The target was the Peptidase M15C domain-containing protein from Helicobacter.

Target sequence: MFYRFLICFFFAIPYAVANPSLALQCLKESYPNHTISITFSKIPKHNTLQEYENALIKGSLIESFAYVYPLGFHTLEPFKDSSRIRDYRFLASIYGENQNAVESHLKSMTWIDGSQILFNSKNDAYKALERVKTHLEQAIKKNPSLLIYLQNIGGTYKWRKIANTDRLSAHSFGIAIDINVAKSRYWLWDLKQKTFKDFTPKIPLEIILAFEQEGFIWGGRWWHYDTMHFEYRPEILCYAKALKDRI

Starting minibinder sequence: SLDFLKPLPNKDIVEEIIMVARELLNQGRITAKEVEEYTAKAKSLKDSKDALISYLDQILDKNKDK

Structure prediction before any mutation:
């Protein structure tokens, strides 16, 4: 009696599938002084733009892993940028529950252009930005044309609620930096100018990589892109890098 | 031009209009009532891609200086 394996030809999709245990591991490694008590067997997905919009408003921490942060060159997809989802209650528990708490954690840094900026000291965020600055200074030595993108920055800390919502901006936690706005692109500006089309990043790759290696996500990888914006989300980078290495 | 929207399903163009309205609201450029009006109109146009694209064009032109 012989069983022959029927070898079905699979169109191998080399991309990783959702991995809840890896996402949990990345959360624990990225927030070592915070008890991650969630248990889950699945990472929820949003399968429509409406589900994605709802997750932007009320998304939980686990929903930010629904789609892998797209490292490297990537064609923008309308609702596959879940890294834009923020659990603001979780962020507040790490970086500060209110304005006074966040401000009490801020530390000053001299930026590359000599300006003073504020960043949150909790969860290594300030020190991560210091390491980014060091990487950028080294990159500028090799390629001085990078400097213009890192001068006249848009800002770091600003306590601001998003208009007509209870949601805070990422800048309200002191974990985001906007680089040179004049050298940047923003999805709504381009849409208003009727120039929105297949996105090609305008920010030099050396700058993007300097941030991403230190746990910052880049807003230029979003469908609704914001190329000046970098945000400290080490759990998202941990997950994306680990899945990319498995492919 | 907004022709890059033509390949998208009408439901995604409706949602894009809603996301434009929400971003204008988040920037303080329009009111919550205007978001409701844009949303309701976009949903009423759900069966016509050309009407949806034209309506988004009108929203963008109305708010281009804001």
């Amino acid at each position: 009696m012989f069983y022959r394996f029927l070898i079905c030809f699979f169109f191998a999709i080399p991309y990783a599938v959702a991995n809840p245990s890896l996402a949990l591991q990345c959360l624990k490694e990225s927030y070592p002084n915070h008890t991650i008590s969630i248990t889950f067997s699945k990472i929820p997905k949003h399968n429509t733009l409406q589900e994605y919009e709802n997750a932007l408003i009320k998304g939980s921490l686990i929903e930010s892993f629904a789609y892998v942060y797209p490292l490297g060159f990537h064609t923008l997809e309308p609702f596959k940028d879940s890294s834009r989802i923020r659990d603001y209650r979780f962020l507040a528990s790490i970086y500060g529950e209110n304005q006074n708490a966040v401000e009490s954690h801020l530390k000053s840094m001299t930026w590359i252009d000599g300006s003073q900026i504020l960043f949150n000291s909790k969860n290594d965020a300030y020190k991560a930005l210091e390491r980014v600055k060091t990487h950028l200074e080294q990159a500028i030595k090799k390629n001085p044309s990078l400097l213009i993108y890192l001068q006249n920055i848009g800002g770091t800390y600003k306590w601001r609620k998003i208009a007509n919502t209870d949601r805070l901006s990422a800048h309200s936690f002191g974990i985001a930096i906007d680089i040179n706005v004049a050298k940047s692109r923003y999805w709504l500006w381009d849409l208003k100018q009727k120039t929105f089309k297949d996105f090609t990043p305008k920010i030099p790759l050396e700058i993007i990589l300097a941030f991403e290696q230190e746990g910052f996500i880049w807003g230029g990888r979003w469908w609704h892109y914001d190329t000046m914006h970098f945000e400290y989300r080490p759990e998202i980078l941990c997950y994306a890098k680990a899945l990319k290495d498995r492919i | 031009s907004l022709d890059f929207l033509k390949p998208l399903p009408n439901k995604d163009i409706v949602e894009e209009i809603i996301m434009v309205a929400r971003e204008l609201l988040n920037q303080g450029r329009i009111t919550a009532k205007e978001v409701e009006e844009y949303t309701a109109k976009a949903k009423s146009l759900k069966d016509s891609k050309d009407a949806l694209i034209s309506y988004l064009d009108q929203i963008l032109d109305k708010n281009k200086d804001k």

All structures and effects on binding described here were computed, not measured.

## Mutant 1

E16→R/N26→Q gave a large predicted loss of affinity relative to the starting design. Both positions lay in binder helix 1, where E16 had formed a hydrogen bond to target H224 and N26 had rested against target I162. The mutant could not be placed reliably on the target, so its contacts were unknown, and this comparison did not separate the two changes.

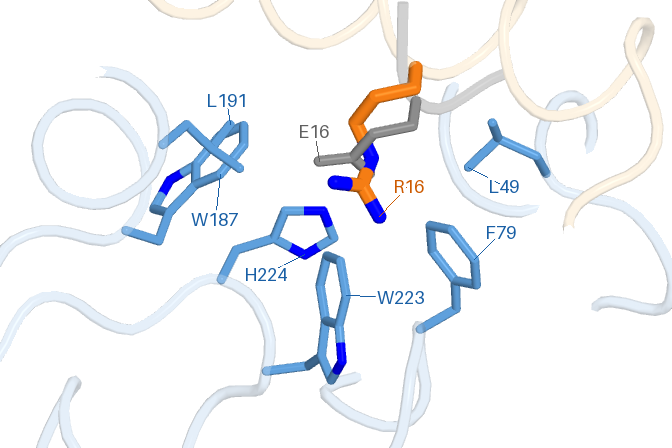
Binder change E16→R, with the old side chain in gray, the new one in orange and target residues, including W187, W223 and H224, in blue. Dashes in these pictures mark polar contacts in a single prediction; only those that persist from model to model count as bonds in the text.

## Mutant 2

With Y55→H, in helix 3, the binder was predicted to bind more weakly than the starting design. Y55 had made no persistent contact with the target, and the mutant yielded no dependable model of the complex. Contacts did not explain the loss, although an effect on the binder's own fold was possible.

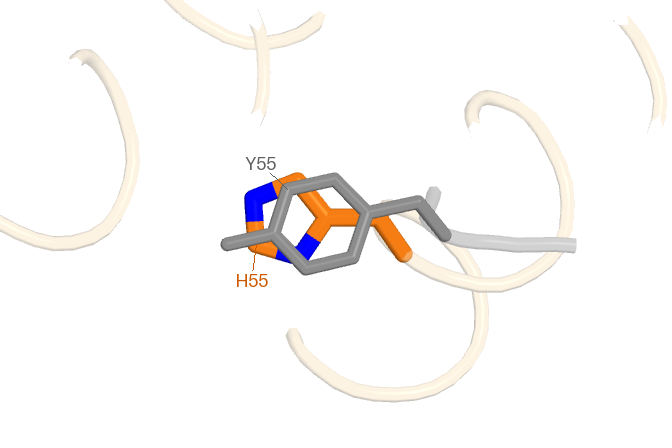
Binder change Y55→H, with no target residue near enough to be drawn.

## Mutant 3

The helix 1 pair E16→R/R22→I was expected to reduce affinity. It replaced both the glutamate that bonded to target H224 and the arginine that formed a salt bridge with target E53. Isoleucine cannot form such an ion pair, but the mutant's binding mode was uncertain and neither change was tested alone.

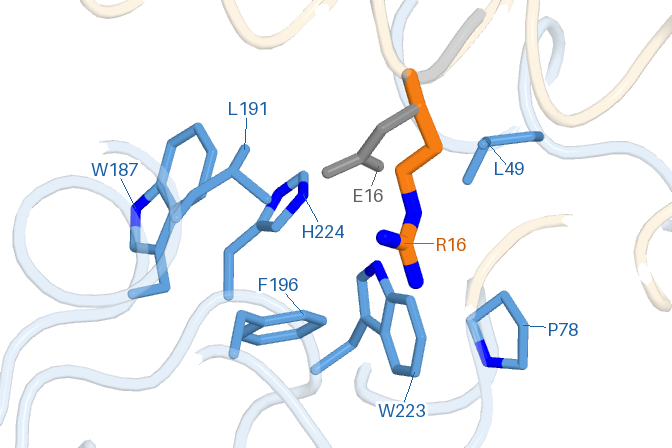
Binder change E16→R, laid onto the earlier design's pose, near target L49, W187, W223 and H224.

## Mutant 4

On its own, E16→L produced a large predicted loss, and the starting design remained the best design so far. No reliable bound arrangement emerged. A leucine side chain cannot reproduce the glutamate's hydrogen bond to target H224, which suggested that hydrophobic bulk was a poor substitute for a polar partner to this histidine.

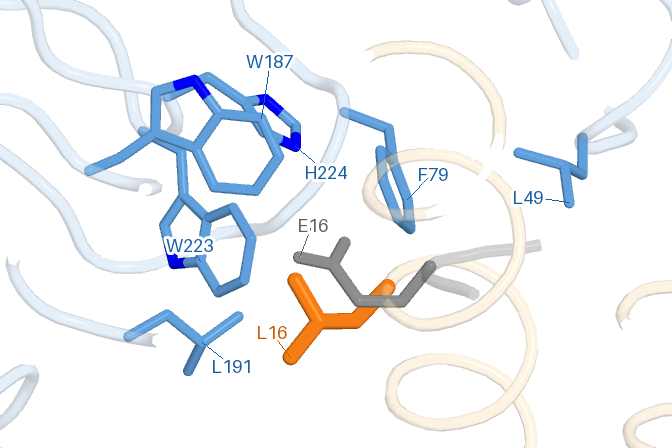
Binder change E16→L among target L49, F79, W187, L191, W223 and H224.

## Mutant 5

K11→E/E16→Y left predicted affinity about the same and was not carried forward. In helix 1, binder K11 had only grazed target T48, and E11 made no lasting contact. Binder Y16 preserved the hydrogen bond to target H224 while lying against target L49, L191, W223 and H224, as befits a side chain with both a hydroxyl and an aromatic ring. Binder L2 lost its contact with target K194, and the added packing brought no net advantage in this pairing.

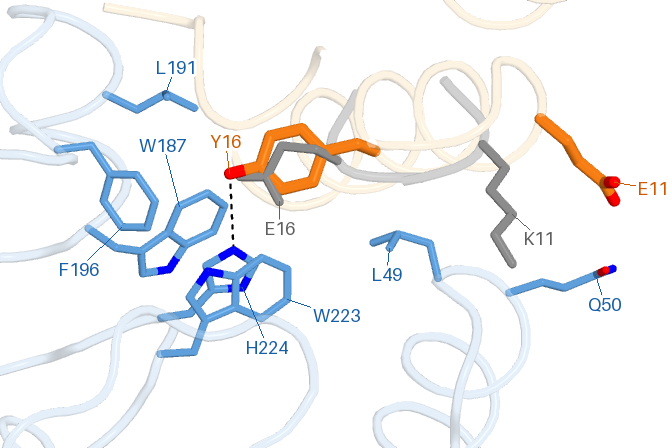
Binder changes K11→E/E16→Y with target residues including L49, Q50, L191, W223 and H224.

## Mutant 6

The F4→L/E23→G mutant was predicted to bind far more weakly than the starting design. Binder F4, in the N-terminal loop, had contacted target L191 and F196. Binder E23, in helix 1, had hydrogen-bonded to target Y186 and lain along target Y186, W187 and L188. The mutant's placement was unresolved. Loss of the aromatic ring, loss of the glutamate's contacts and glycine's tendency to destabilize helices could each have contributed.

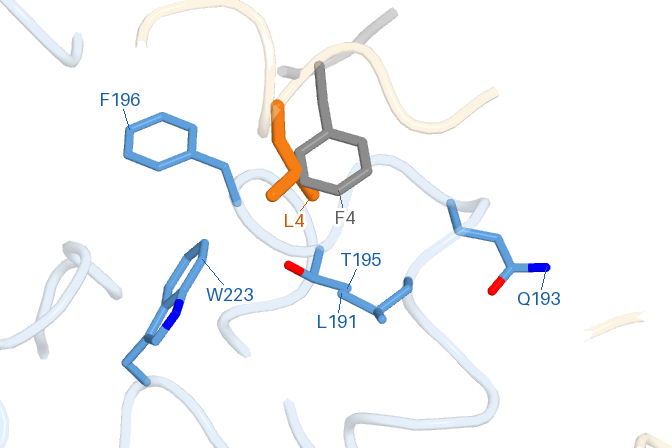
Binder change F4→L beside target residues including L191, F196 and W223.

## Mutant 7

A predicted loss followed S1→M/M19→F. The binder's terminal S1 had bonded to target K194 through backbone atoms alone, whereas M19, in helix 1, had fitted against target L49, Y52, E53 and H224. A rigid ring may have suited that site less well than flexible methionine, but the accompanying change and the lack of a trustworthy complex left this unsettled.

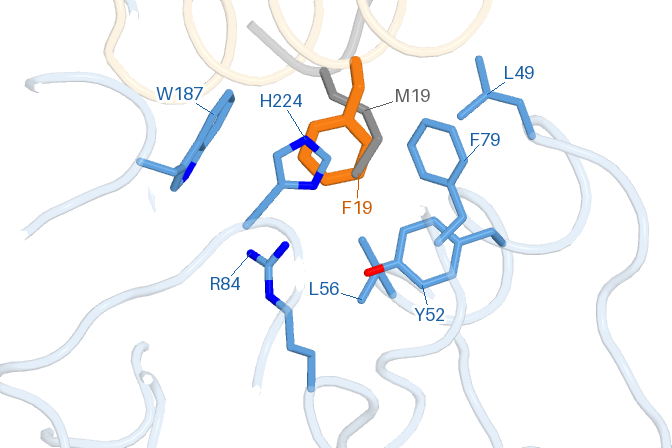
Binder change M19→F with target residues including L49, Y52, W187 and H224.

## Mutant 8

E16→Y/L24→M gave a predicted gain and became the best design so far. In helix 1, binder Y16 kept the hydrogen bond to target H224 and added packing against target L49, F79 and H224. Binder M24 retained the leucine's contact with target L188 and also reached target K192.

Elsewhere, binder F4 and L8 met target F79, and binder M19 exchanged target L49 for W187. Binder L2 lost contact with target K194, and binder R22 lost its salt bridge to target E53. Broader nonpolar packing plausibly outweighed these losses. Because E16→Y had brought no gain alongside K11→E, M24 may have mattered, but neither change was isolated.

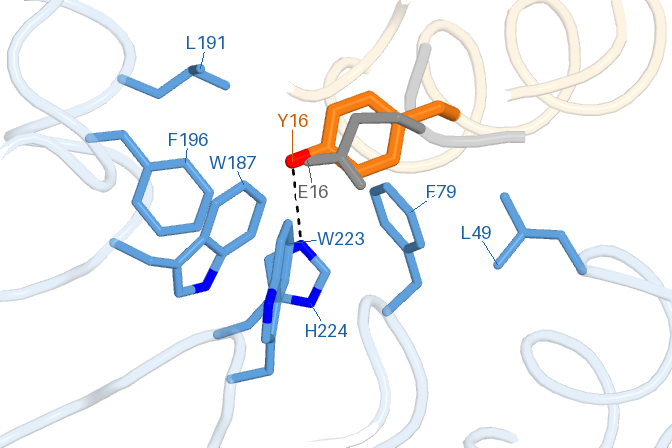
Binder change E16→Y among target residues including L49, F79, W223 and H224.

## Mutant 9

Adding M19→Y/D61→E to the best design so far was expected to reduce affinity. Binder Y19 kept the methionine's contacts with target E53 and W187, added target L56 and H224, and hydrogen-bonded to target R84 and H224. In helix 3, however, binder E61 only brushed target K194, with which D61 had formed a salt bridge.

Binder R22 regained its bridge to target E53, but packing was lost between binder F4, E15 and Y16 and target F79, Q50 and H224, respectively. The larger ring may have disturbed its neighbours, or the longer acid may have fitted the lysine poorly.

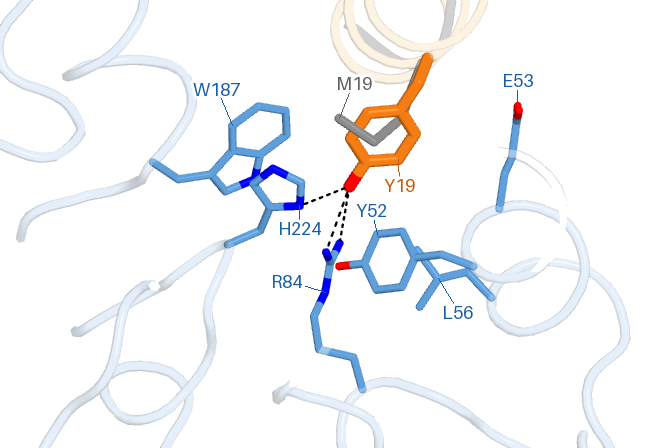
Binder change M19→Y with target Y52, E53, L56, R84, W187 and H224.

## Mutant 10

N26→Q made essentially no difference to predicted binding and was not retained. Binder Q26 still touched target I162 but lacked the asparagine's hydrogen bond to target R160. Binder R22 paired again with target E53, while binder F4 and M19 parted from target F79 and W187, respectively. This tolerance pointed to E16→R as the likelier liability in mutant 1, although the backgrounds differed.

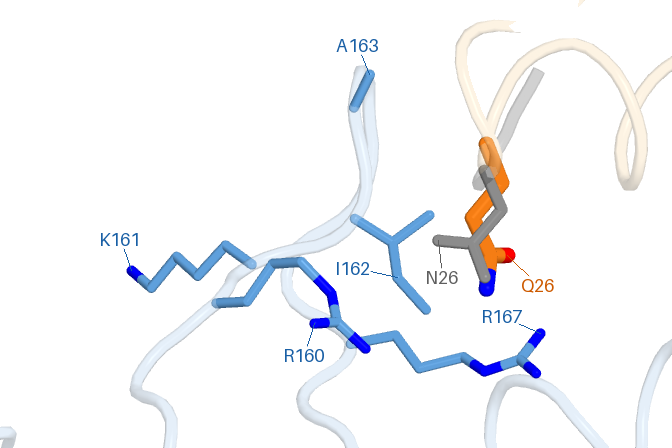
Binder change N26→Q near target R160, K161, I162, A163 and R167.

## Mutant 11

With the single change E15→Q, the binder was predicted to bind more tightly, and this mutant became the best design so far. In helix 1, E15 had contacted target Q50. Q15 lay against target L49, Q50 and E53 and hydrogen-bonded to E53, while binder L5 gained contact with target F79. In the starting design, binder E15 had sat close to the like charge of target E53. A neutral amide of similar size probably relieved that repulsion while supplying a hydrogen-bond donor.

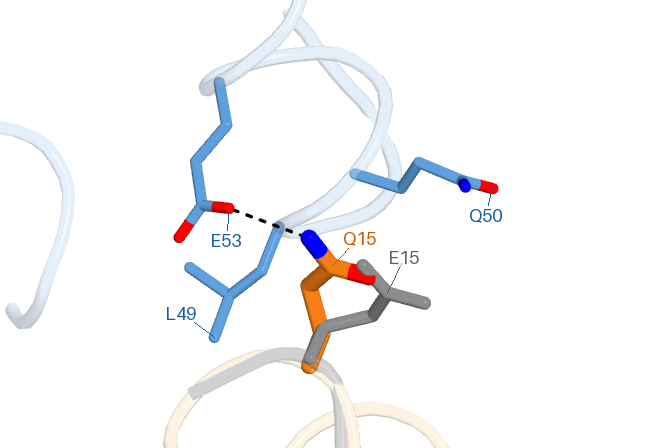
Binder change E15→Q beside target L49, Q50 and E53.

## Mutant 12

L8→D/R29→M, both in binder loops, led to a large predicted loss. L8 had leaned on target F79, whereas D8 found no stable partner. M29 settled against target L188 and K192, where R29 had only skimmed K192. Binder R22, N26 and N63 gained polar contacts, but binder D12 and M19 lost their packing with target L49 and W187, respectively. Replacing a hydrophobic neighbour of target F79 with a charge was a plausible cause, though it was not tested separately.

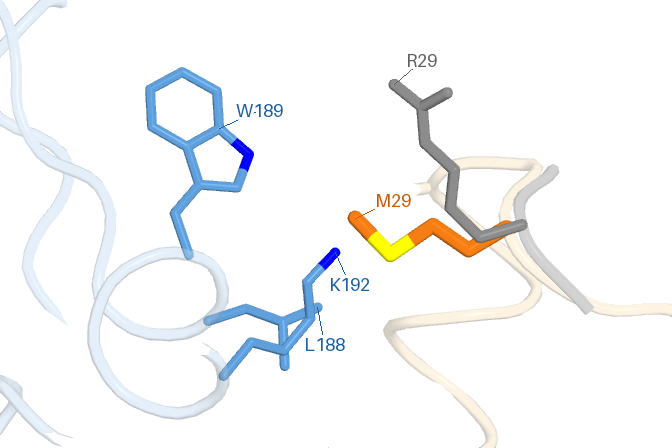
Binder change R29→M near target L188, W189 and K192.

## Mutant 13

Y16→L/M24→V was expected to reduce affinity sharply. Binder L16 touched target W223 but gave up the tyrosine's contact with target F79 and its hydrogen bond to target H224. Binder V24 scarcely reached target L188, whereas methionine had spanned L188 and K192. Binder F4 and L5 also lost packing, although binder L2, M19 and V20 gained some. The result agreed with the poor showing of leucine in mutant 4, and the short, branched valine may have added to the cost.

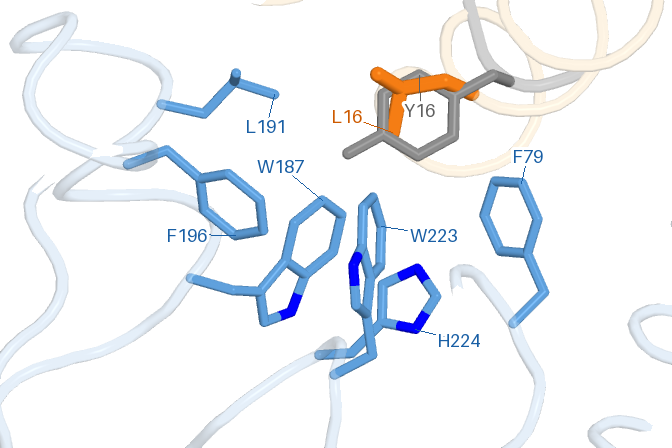
Binder change Y16→L among target residues including F79, W223 and H224.

## Mutant 14

Q27→E/R29→I was expected to enhance affinity, and both changes were carried forward. In helix 1, binder E27 rested against target Y186, to which Q27 had hydrogen-bonded. In the following loop, I29 packed against target K192, which arginine had hardly touched, and binder N63 gained a backbone hydrogen bond to the same lysine. Removing a positive charge beside target K192 and offering its aliphatic stem a nonpolar surface may have helped, but the share of each change was unknown.

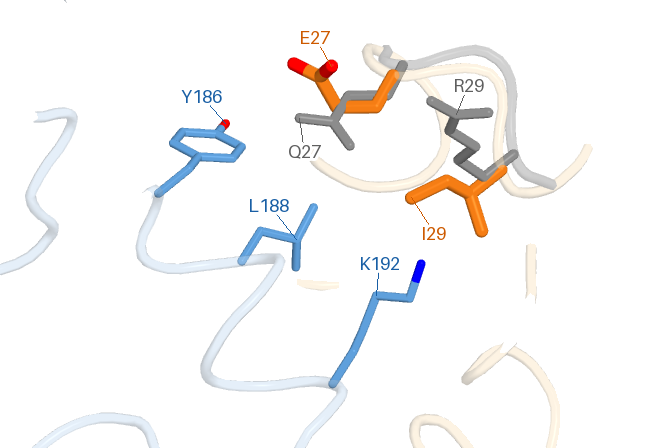
Binder changes Q27→E/R29→I with target Y186, L188 and K192.

## Mutant 15

Compared with the best design so far, Q15→R/D57→E was predicted to bind far more weakly. Binder R15 retained only target Q50, losing the glutamine's contacts with target L49 and E53, including the hydrogen bond. Despite its complementary charge, it formed no salt bridge to that glutamate. In helix 3, binder E57 lost the bridge that D57 had made to target K194. Binder M19 and L60 also separated from target W187 and K194, respectively. Either longer side chain may have been unable to adopt the geometry its site required.

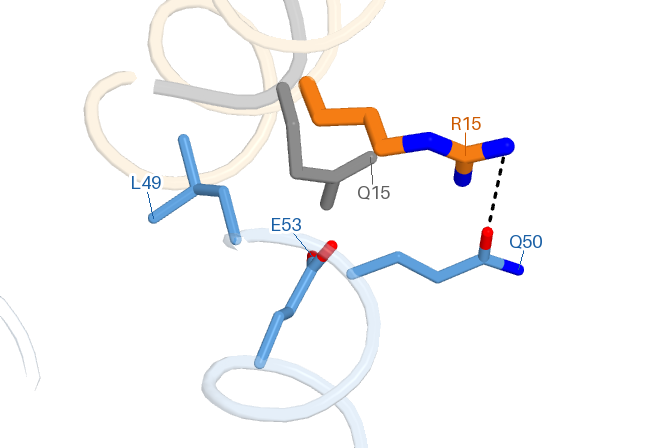
Binder change Q15→R beside target L49, Q50 and E53.

## Mutant 16

F4→N/Y16→R resulted in a large predicted loss. Binder F4 had nestled among target F79, L191, F196 and W223, while binder Y16 had contacted target L49 and F79 and bonded to target H224. The mutant had no well-defined position on the target. Exchanging both aromatic rings for polar or charged groups probably left this largely hydrophobic surface poorly matched.

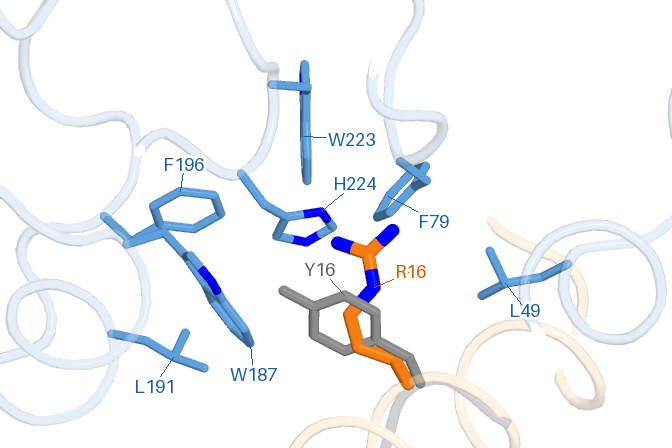
Binder change Y16→R, laid onto the earlier design's pose, near target L49, F79, W223 and H224.

## Final design and target preferences

Mutant 14 was the best design overall. It carried E15→Q/E16→Y/L24→M/Q27→E/R29→I, had a confidently modelled interface and was predicted to bind far more tightly than the starting design.

Final sequence: SLDFLKPLPNKDIVQYIIMVAREMLNEGIITAKEVEEYTAKAKSLKDSKDALISYLDQILDKNKDK

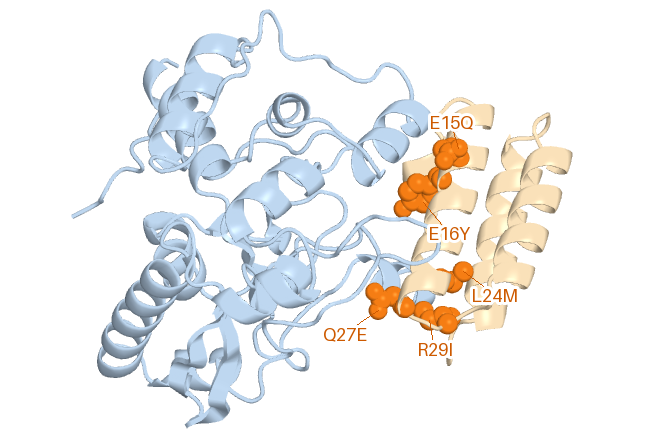
The whole final complex, with the target in pale blue, the binder in pale orange and side chains that differ from the start as orange spheres.

The predictions favored a binder whose helix 1 combined nonpolar packing with well-placed hydrogen bonds. The clearest preference was for a neutral amide at position 15, facing target E53. Position 16 called for a hydrogen-bond partner to target H224, with tyrosine also covering target L49 and F79. Methionine at 24, against target L188, was favored together with that tyrosine. Glutamate at 27 and isoleucine at 29, against target Y186 and K192, were likewise supported only as a pair.

The favored design also kept hydrophobic binder F4 and L8 beside target F79, flexible binder M19 against target E53 and W187, and binder E23 bonded to target Y186. In helix 3, binder L60 lay against target L191, K192 and K194, while binder D57 and D61 formed salt bridges with that last lysine. Binder position 26 tolerated either asparagine or glutamine.

The predictions argued directly against leucine at binder position 16 and histidine at 55. On the weaker evidence of paired changes, they also disfavored arginine at 15 or 16, aromatic rings at 19, loss of the ring at 4, aspartate at 8, glycine at 23, valine at 24 and longer acids at 57 or 61.